# Fitting a nanobody to the helix and strand edge of an HMA domain

The site on this HMA domain-containing protein posed an awkward chemical problem. A helix ran through a short loop into a strand, presenting charged side chains, small residues and exposed backbone, with little hydrophobic surface. A binder had to replace the water around those polar groups with suitable partners of its own.

The target sequence was: MKQAFTVEGLCCAKCAAEIEEAVGRIVGCESANMAFMTKKLTIEAPEKDMERITSETERIVRRIEPKASVRRR

The starting binder was a 121-residue nanobody: QVQLVESGGALVQPGGSLRLSCAASGFTVSDTYFRWYRQAPGKEREWVAGILERSGDTKYEDSVKGRFTISRDDARNTVYLQMNSLKPEDTAVYYCAKPDDDYKGHFKLYWGQGTQVTVSS

Backbone model:
Amino acid sequence: MKQAFTVEGLCCAKCAAEIEEAVGRIVGCESANMAFMTKKLTIEAPEKDMERITSETERIVRRIEPKASVRRR
Amino acid sequence: QVQLVESGGALVQPGGSLRLSCAASGFTVSDTYFRWYRQAPGKEREWVAGILERSGDTKYEDSVKGRFTISRDDARNTVYLQMNSLKPEDTAVYYCAKPDDDYKGHFKLYWGQGTQVTVSS
């Protein structure tokens, strides 16, 4: 299953790269792509894990960039 | 060149045990966050267990906790999955996976070819 998110408020491409790496380490995550320029985070994971992965992703984003927001598409 | 070779899948009776092996070459298993996944017929792949790089800390899906143990033998560059108290629900193709170092631009897993585990009376 693929799920896309809009990530607003990142200050730089380094933050996007840090988010991508941390999201890839979430249990169940099979792929992750954080495109800084388009603000799109795409995650592949089993459908049964996607709600948990989304919650963990939101926590990761706020830890790295407290002003950023994550919205499911 | 990177290779992952799974082995140890077999037909076993409920309550039985198996040990799966994932032999790695082309990289060091202790530098890699290794995972086991499984895929039952007609279902999506699901994560089963993981072992963190360097620390060796382990994590398990709730349905296998207390029954499955992931481990790493750095001398043999091999990751194991010890499966005890097997149930028919554990029937699946089991895959080992690691981050794909050759994949450019984002995070993606590199998968082994899989080994079939069948739990049936």
């Amino acid at each position: 299953m693929k799920q896309a998110f809009t990530v607003e408020g990142l200050c730089c491409a380094k933050c996007a790269a840090e988010i991508e790496e941390a999201v890839g380490r979430i249990v169940g995550c099979e792929s992750a792509n954080m495109a800084f320029m388009t603000k799109k985070l795409t995650i592949e994971a089993p459908e049964k894990d996607m709600e948990r992965i989304t919650s963990e992703t939101e926590r990761i984003v706020r830890r790295i960039e407290p002003k950023a927001s994550v919205r499911r598409r | 060149q990177v290779q992952l070779v799974e082995s140890g899948g077999a037909l076993v009776q409920p309550g039985g045990s198996l040990r799966l092996s994932c032999a790695a070459s082309g990289f060091t298993v202790s530098d890699t966050y290794f995972r086991w996944y499984r895929q039952a017929p007609g279902k999506e792949r699901e994560w089963v267990a993981g072992i963190l790089e360097r620390s060796g800390d382990t994590k398990y899906e709730d349905s296998v906790k207390g029954r499955f143990t992931i481990s790493r033998d750095d001398a043999r560059n091999t990751v194991y999955l010890q499966m005890n108290s097997l149930k028919p629900e554990d029937t699946a193709v089991y895959y080992c996976a690691k981050p794909d170092d050759d994949y450019k631009g984002h995070f993606k897993l590199y998968w082994g070819q899989g080994t079939q585990v069948t739990v049936s009376s």

All structures and binding effects described here were predicted by computation, and none was measured. Numbering runs sequentially along each chain and follows no antibody scheme.

In the starting model, the binder's CDR3 lay along the target strand, with F107 and L109 pairing backbone to backbone with target A32 and E30. Binder Y33 and E53 met target R25 on the helix, and binder R35 hydrogen-bonded to the backbone of target G24. Framework residues extended the interface across the target loop and out to target P46, E47 and K48.

## Design 1: S30R

The S30R variant was predicted to show stronger binding than the starting nanobody. Neither serine nor arginine at this CDR1 position made a persistent contact with the target, so the contacts did not explain the gain. A longer-range attraction to the target's acidic residues was one possibility. S30R was carried forward, and this variant became the working design.

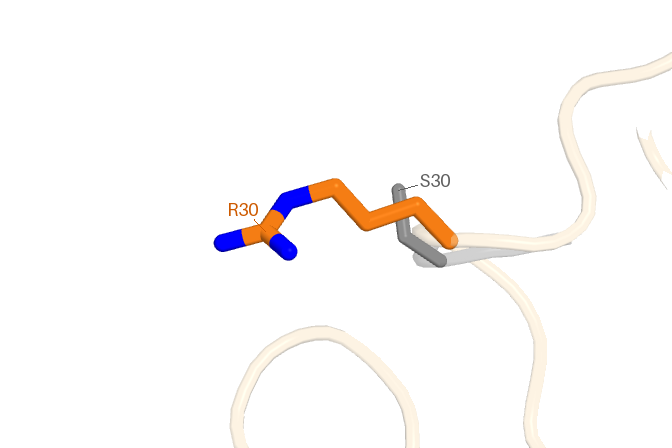
S30R is shown with the old side chain gray and the new one orange; target residues, blue in the close-ups, were here too distant to draw. Here and below, any dashes link polar atoms that lie close in one sampled model; the discussion ignores those that don't recur across predictions.

## Design 2: H106V

The H106V mutant was expected to bind the target far less avidly than the working design. The CDR3 histidine had rested against target N33, whereas with valine the complex could not be modelled reliably. A short, branched hydrocarbon was probably a poor substitute for a flat, polar ring beside this strand. Histidine stayed.

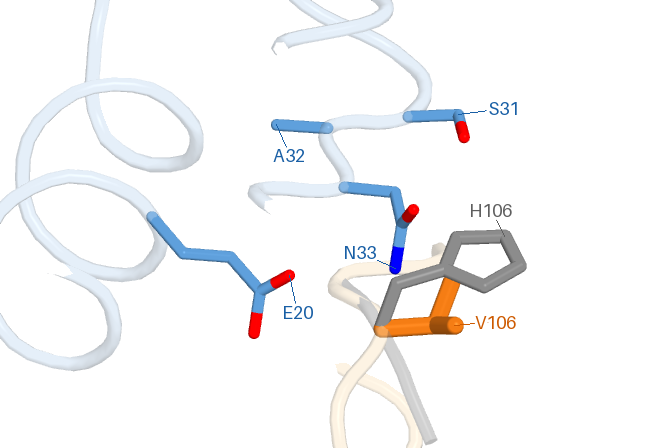
Binder H106V is shown with target E20, S31, A32 and N33.

## Design 3: F107W

F107W left the nanobody a weaker binder in the prediction. Phenylalanine in CDR3 had lain between helix and strand, touching target G24 and the stretch from C29 to A32. The tryptophan variant had no dependable placement, which suggested that the larger ring was not readily accommodated in this particular sequence. The working design was unchanged.

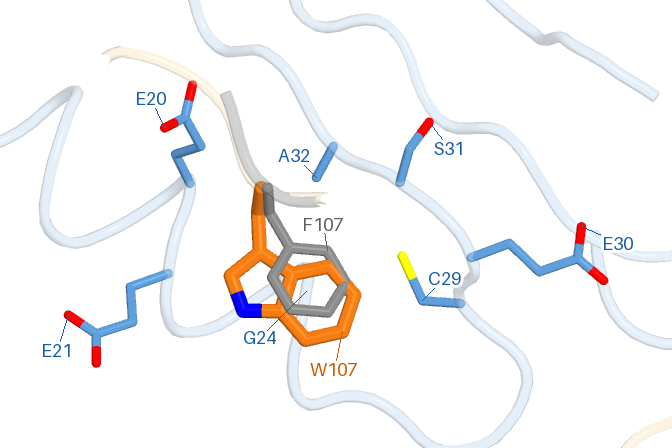
Binder F107W is shown with target E20, E21, G24 and C29 through A32.

## Design 4: Y33L

According to the structural model, Y33L left binding essentially unaffected. Leucine in CDR1 leaned on target R25 as tyrosine had, so an aliphatic side chain apparently served as well as a ring. Nearby, binder R35 gained hydrogen bonds to the backbone of target R25, I26 and C29, without any clear net benefit. The mutation was not adopted.

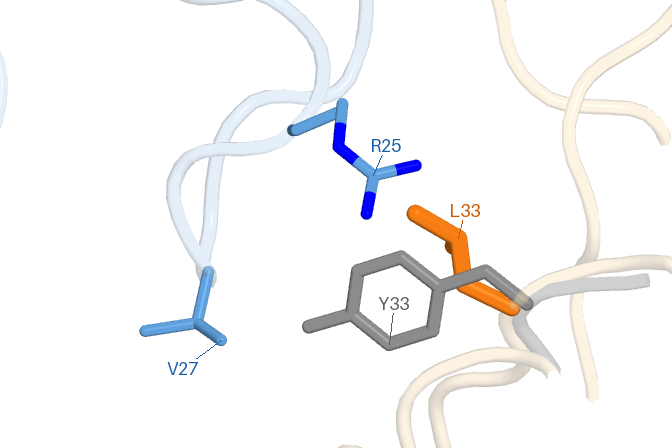
Binder Y33L is shown with target R25 and V27.

## Design 5: F107L

With F107L on the binder, predicted affinity fell far below that of the working design. Phenylalanine had spanned target G24 and the strand, but the leucine variant settled into no convincing arrangement. Since leucine is also hydrophobic, the loss hinted that a broad aromatic face mattered here. F107 was retained.

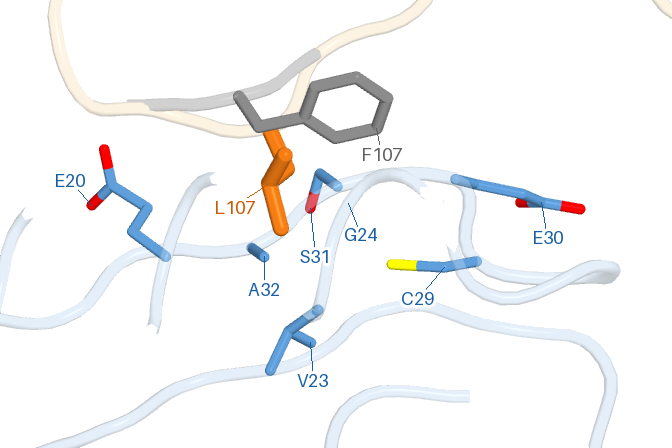
Binder F107L, laid onto the earlier design's pose, is shown with target E20, V23, G24 and C29 through A32.

## Design 6: Y33L and K108R

The variant combining Y33L and K108R was predicted to show much stronger binding than the working design. L33 kept the contact with target R25, and binder R35 again added bonds to the backbone of target R25, I26 and C29. In CDR3, R108 only grazed target E30 and S31, as lysine had.

Y33L alone had produced the same new bonds with little effect, which pointed to K108R or to the combination, although the arginine's faint contacts did not explain so large a gain. Both mutations joined S30R in the working design.

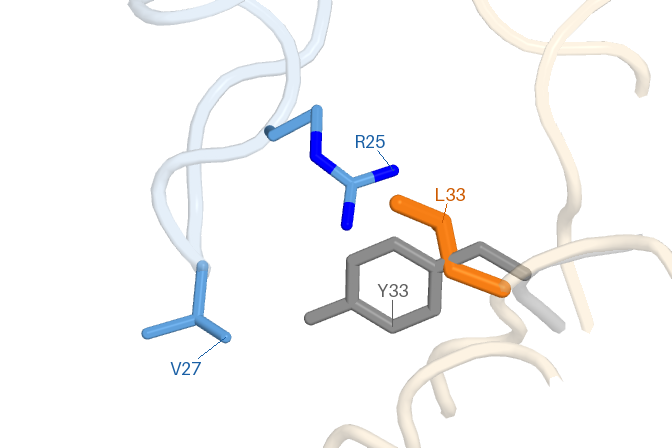
Binder Y33L is shown beside target R25 and V27.

## Design 7: H106K and R108S

The mutant carrying H106K and R108S was expected to bind far less avidly than the working design. H106 had hydrogen-bonded to target S31 and lain against A32 and N33, while R108 had brushed target E30 and S31. No trustworthy complex emerged for the mutant, and the loss could not be assigned to either mutation alone. Both were discarded.

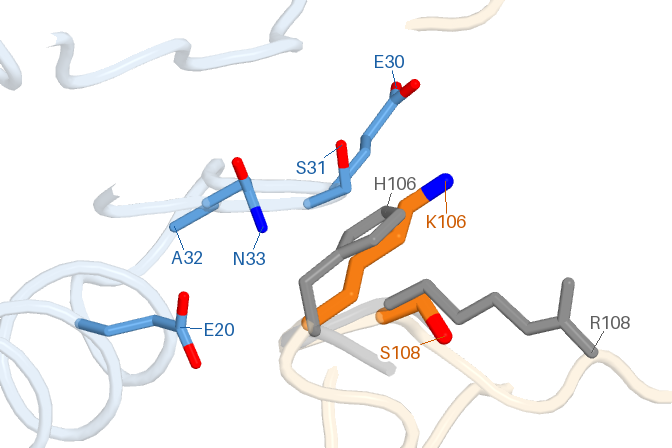
Binder H106K and R108S are shown with target E20 and E30 through N33.

## Design 8: E53S

E53S left the nanobody a much weaker binder by computation. The CDR2 glutamate had formed a salt bridge with target R25, and with serine the binding geometry became uncertain. Serine is short and neutral, so loss of the charge pair was the likely cause. E53 was kept.

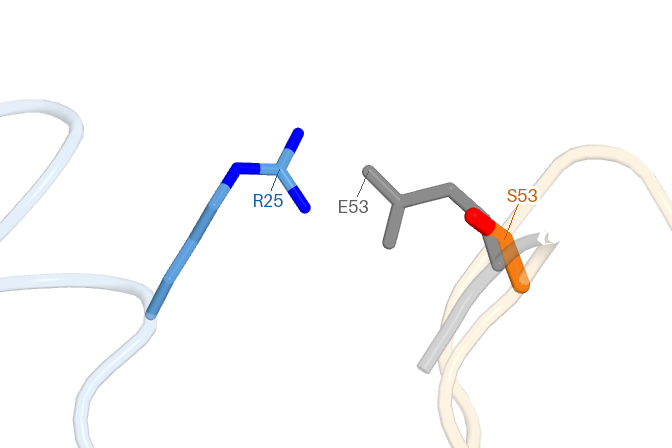
Binder E53S is shown with target R25.

## Design 9: R35I

According to the model, R35I sharply decreased binding. This CDR1 arginine had hydrogen-bonded to the backbone of target G24, R25, I26 and C29, where the helix gave way to the loop. The isoleucine variant could not be placed with any certainty. Carbonyls exposed at the end of a helix suit a guanidinium group, and isoleucine presumably left them without a donor. Arginine remained.

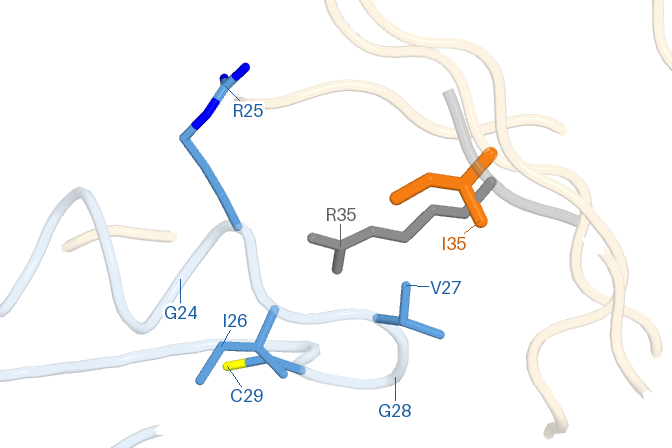
Binder R35I is shown with target G24 through C29.

## Design 10: R108M

With R108M on the binder, computed affinity dropped steeply relative to the working design. Arginine had made only glancing contact with target E30 and S31, yet methionine yielded no well-defined complex. Direct contacts did not account for the size of the effect, though a positive charge near target E30 may have mattered. R108 stayed.

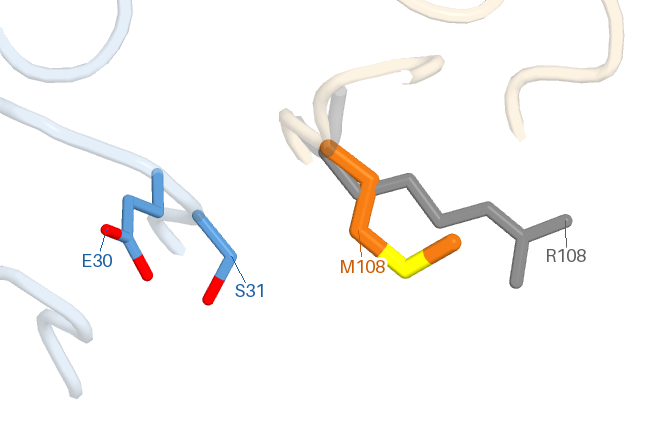
Binder R108M is shown with target E30 and S31.

## Design 11: L33Y

The L33Y variant was predicted to show binding on par with the working design. The restored tyrosine sat against target R25 as leucine had, while binder R35 lost its bonds to the backbone of target R25, I26 and C29. Those extra bonds therefore seemed to add little, and the reversion singled out K108R as the main source of the gain in design 6. The working design kept L33.

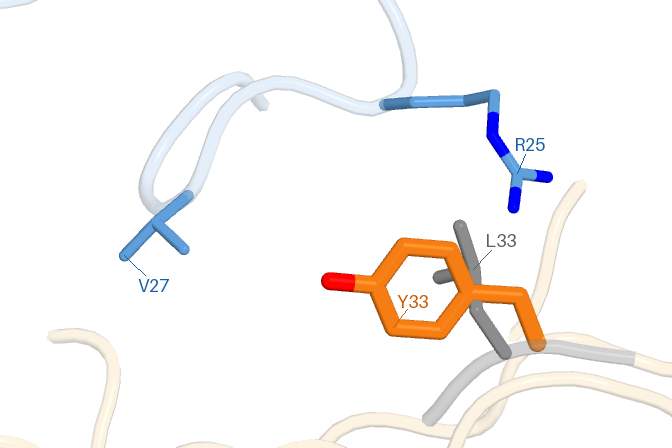
Binder L33Y is shown with target R25 and V27.

## Design 12: E53W

The E53W mutant was expected to bind much less avidly than the working design. It gave up the salt bridge to target R25, and no reliable arrangement took its place. Tryptophan can stack against arginine, but that apparently did not compensate for the missing carboxylate. The mutation was dropped.

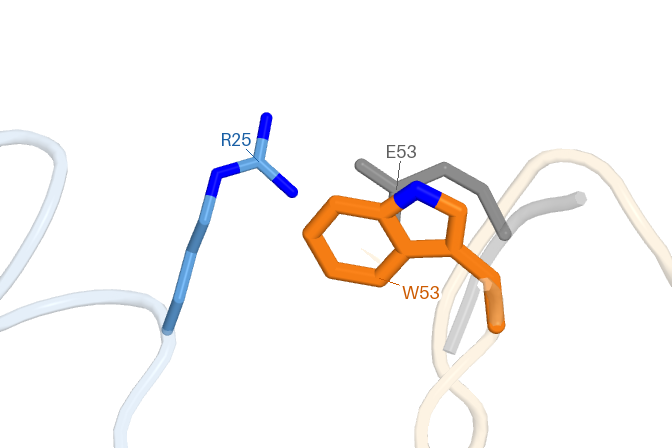
Binder E53W is shown with target R25.

## Design 13: F107W

F107W this time left the nanobody a stronger predicted binder. Phenylalanine had touched target G24, S31 and A32, and tryptophan kept those contacts and the backbone pairing with A32 while also reaching target E20, E21 and E30. The residue's backbone exchanged a hydrogen bond to target S31 for one to E20, and binder R108 settled against target S31.

The wider ring plausibly bridged helix and strand more fully. The same mutation had been unfavorable in design 3, before Y33L and K108R were present, so its value evidently depended on the surrounding sequence. W107 entered the working design.

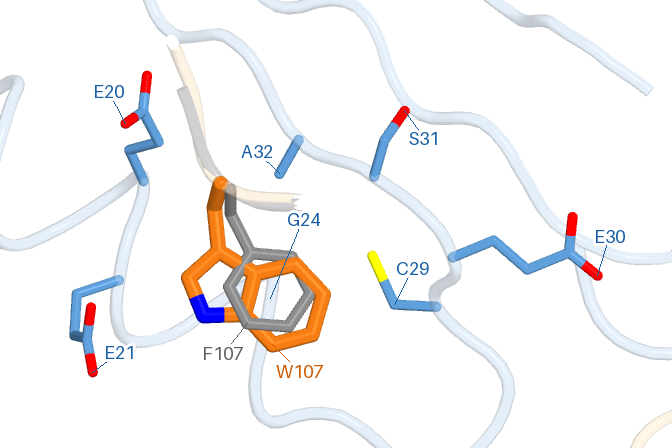
Binder F107W is shown among target E20, E21, G24 and C29 through A32.

## Design 14: H106R and R108Y

According to the structural model, H106R with R108Y greatly decreased binding. Histidine had contacted target A32 and N33, and arginine target S31, but the double mutant found no credible fit. Moving the positive charge along CDR3 apparently did not preserve the interface, although the two mutations' effects could not be separated. Neither was kept.

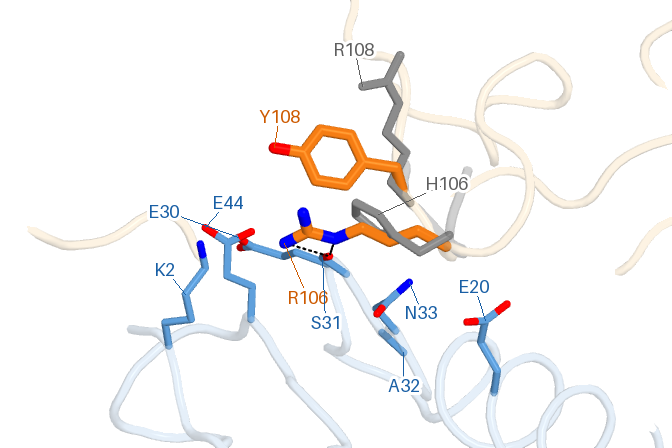
Binder H106R and R108Y are shown with target K2, E20, E30 through N33 and E44.

## Design 15: R35N

With R35N on the binder, predicted affinity was far lower than for the working design. Arginine's bonds to the backbone of target G24, R25, I26 and C29 gave way to a poorly determined complex. Asparagine can donate hydrogen bonds, so this result and R35I together suggested that reach and positive charge were needed too. R35 was retained.

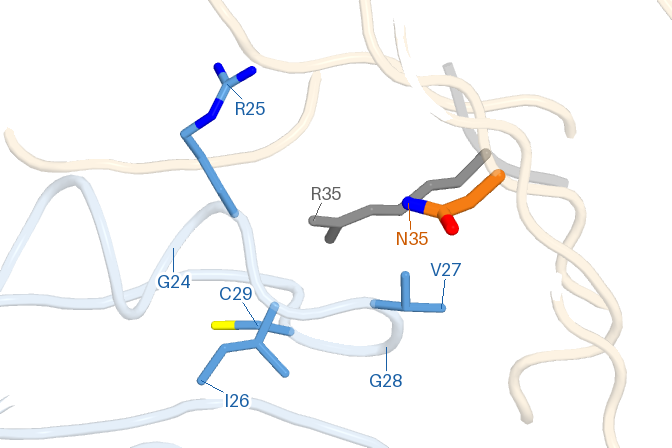
Binder R35N is shown with target G24 through C29.

## Design 16: E53I

E53I left the nanobody a far weaker binder in the model. Isoleucine could not reproduce the salt bridge to target R25, and the variant's position on the target was unresolved. Small polar, aromatic and aliphatic replacements had now all fared badly, implicating the negative charge. Glutamate stayed.

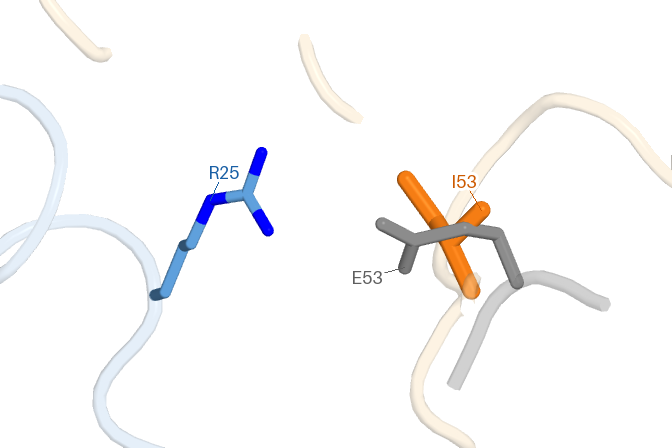
Binder E53I is shown with target R25.

## S30R, Y33L, F107W and K108R together

The best design overall was design 13: QVQLVESGGALVQPGGSLRLSCAASGFTVRDTLFRWYRQAPGKEREWVAGILERSGDTKYEDSVKGRFTISRDDARNTVYLQMNSLKPEDTAVYYCAKPDDDYKGHWRLYWGQGTQVTVSS

It was predicted to bind far better than the starting nanobody, and its interface was modelled with confidence.

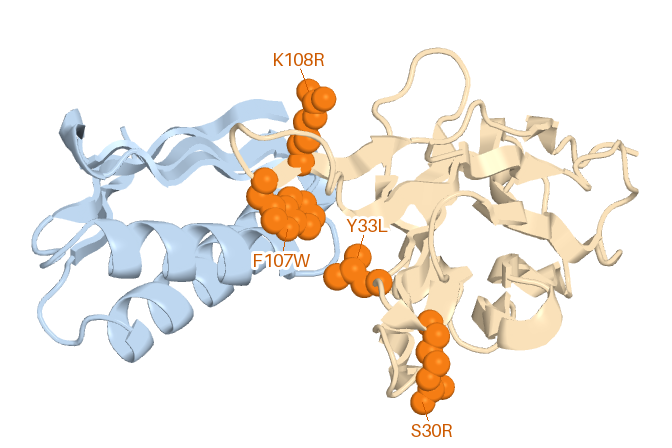
The whole final complex is shown with the target pale blue, the binder pale orange and the side chains that differ from the start as orange spheres.

## What this target wanted from a binder

At the helix, the predictions favored a long cationic donor, binder R35, for the exposed target backbone, and an acid, binder E53, opposite target R25. Along the strand they favored histidine at binder position 106, arginine at 108 and a broad aromatic at 107, where tryptophan surpassed phenylalanine only with L33 and R108 present. Binder position 33 accepted leucine or tyrosine, and R30 helped without a lasting contact.

The remaining interface was never varied. Binder Y37 and W47 covered the target loop, L109 and W111 met target E30, and binder E46 and E61 formed salt bridges with target K48.

The predictions argued against neutral replacements at binder positions 35, 53 and 108, against valine at 106 or leucine at 107, and against the paired replacements tried at 106 and 108. Overall they favored matching this site's charges and exposed backbone, and disfavored trading those polar partners for hydrophobic bulk.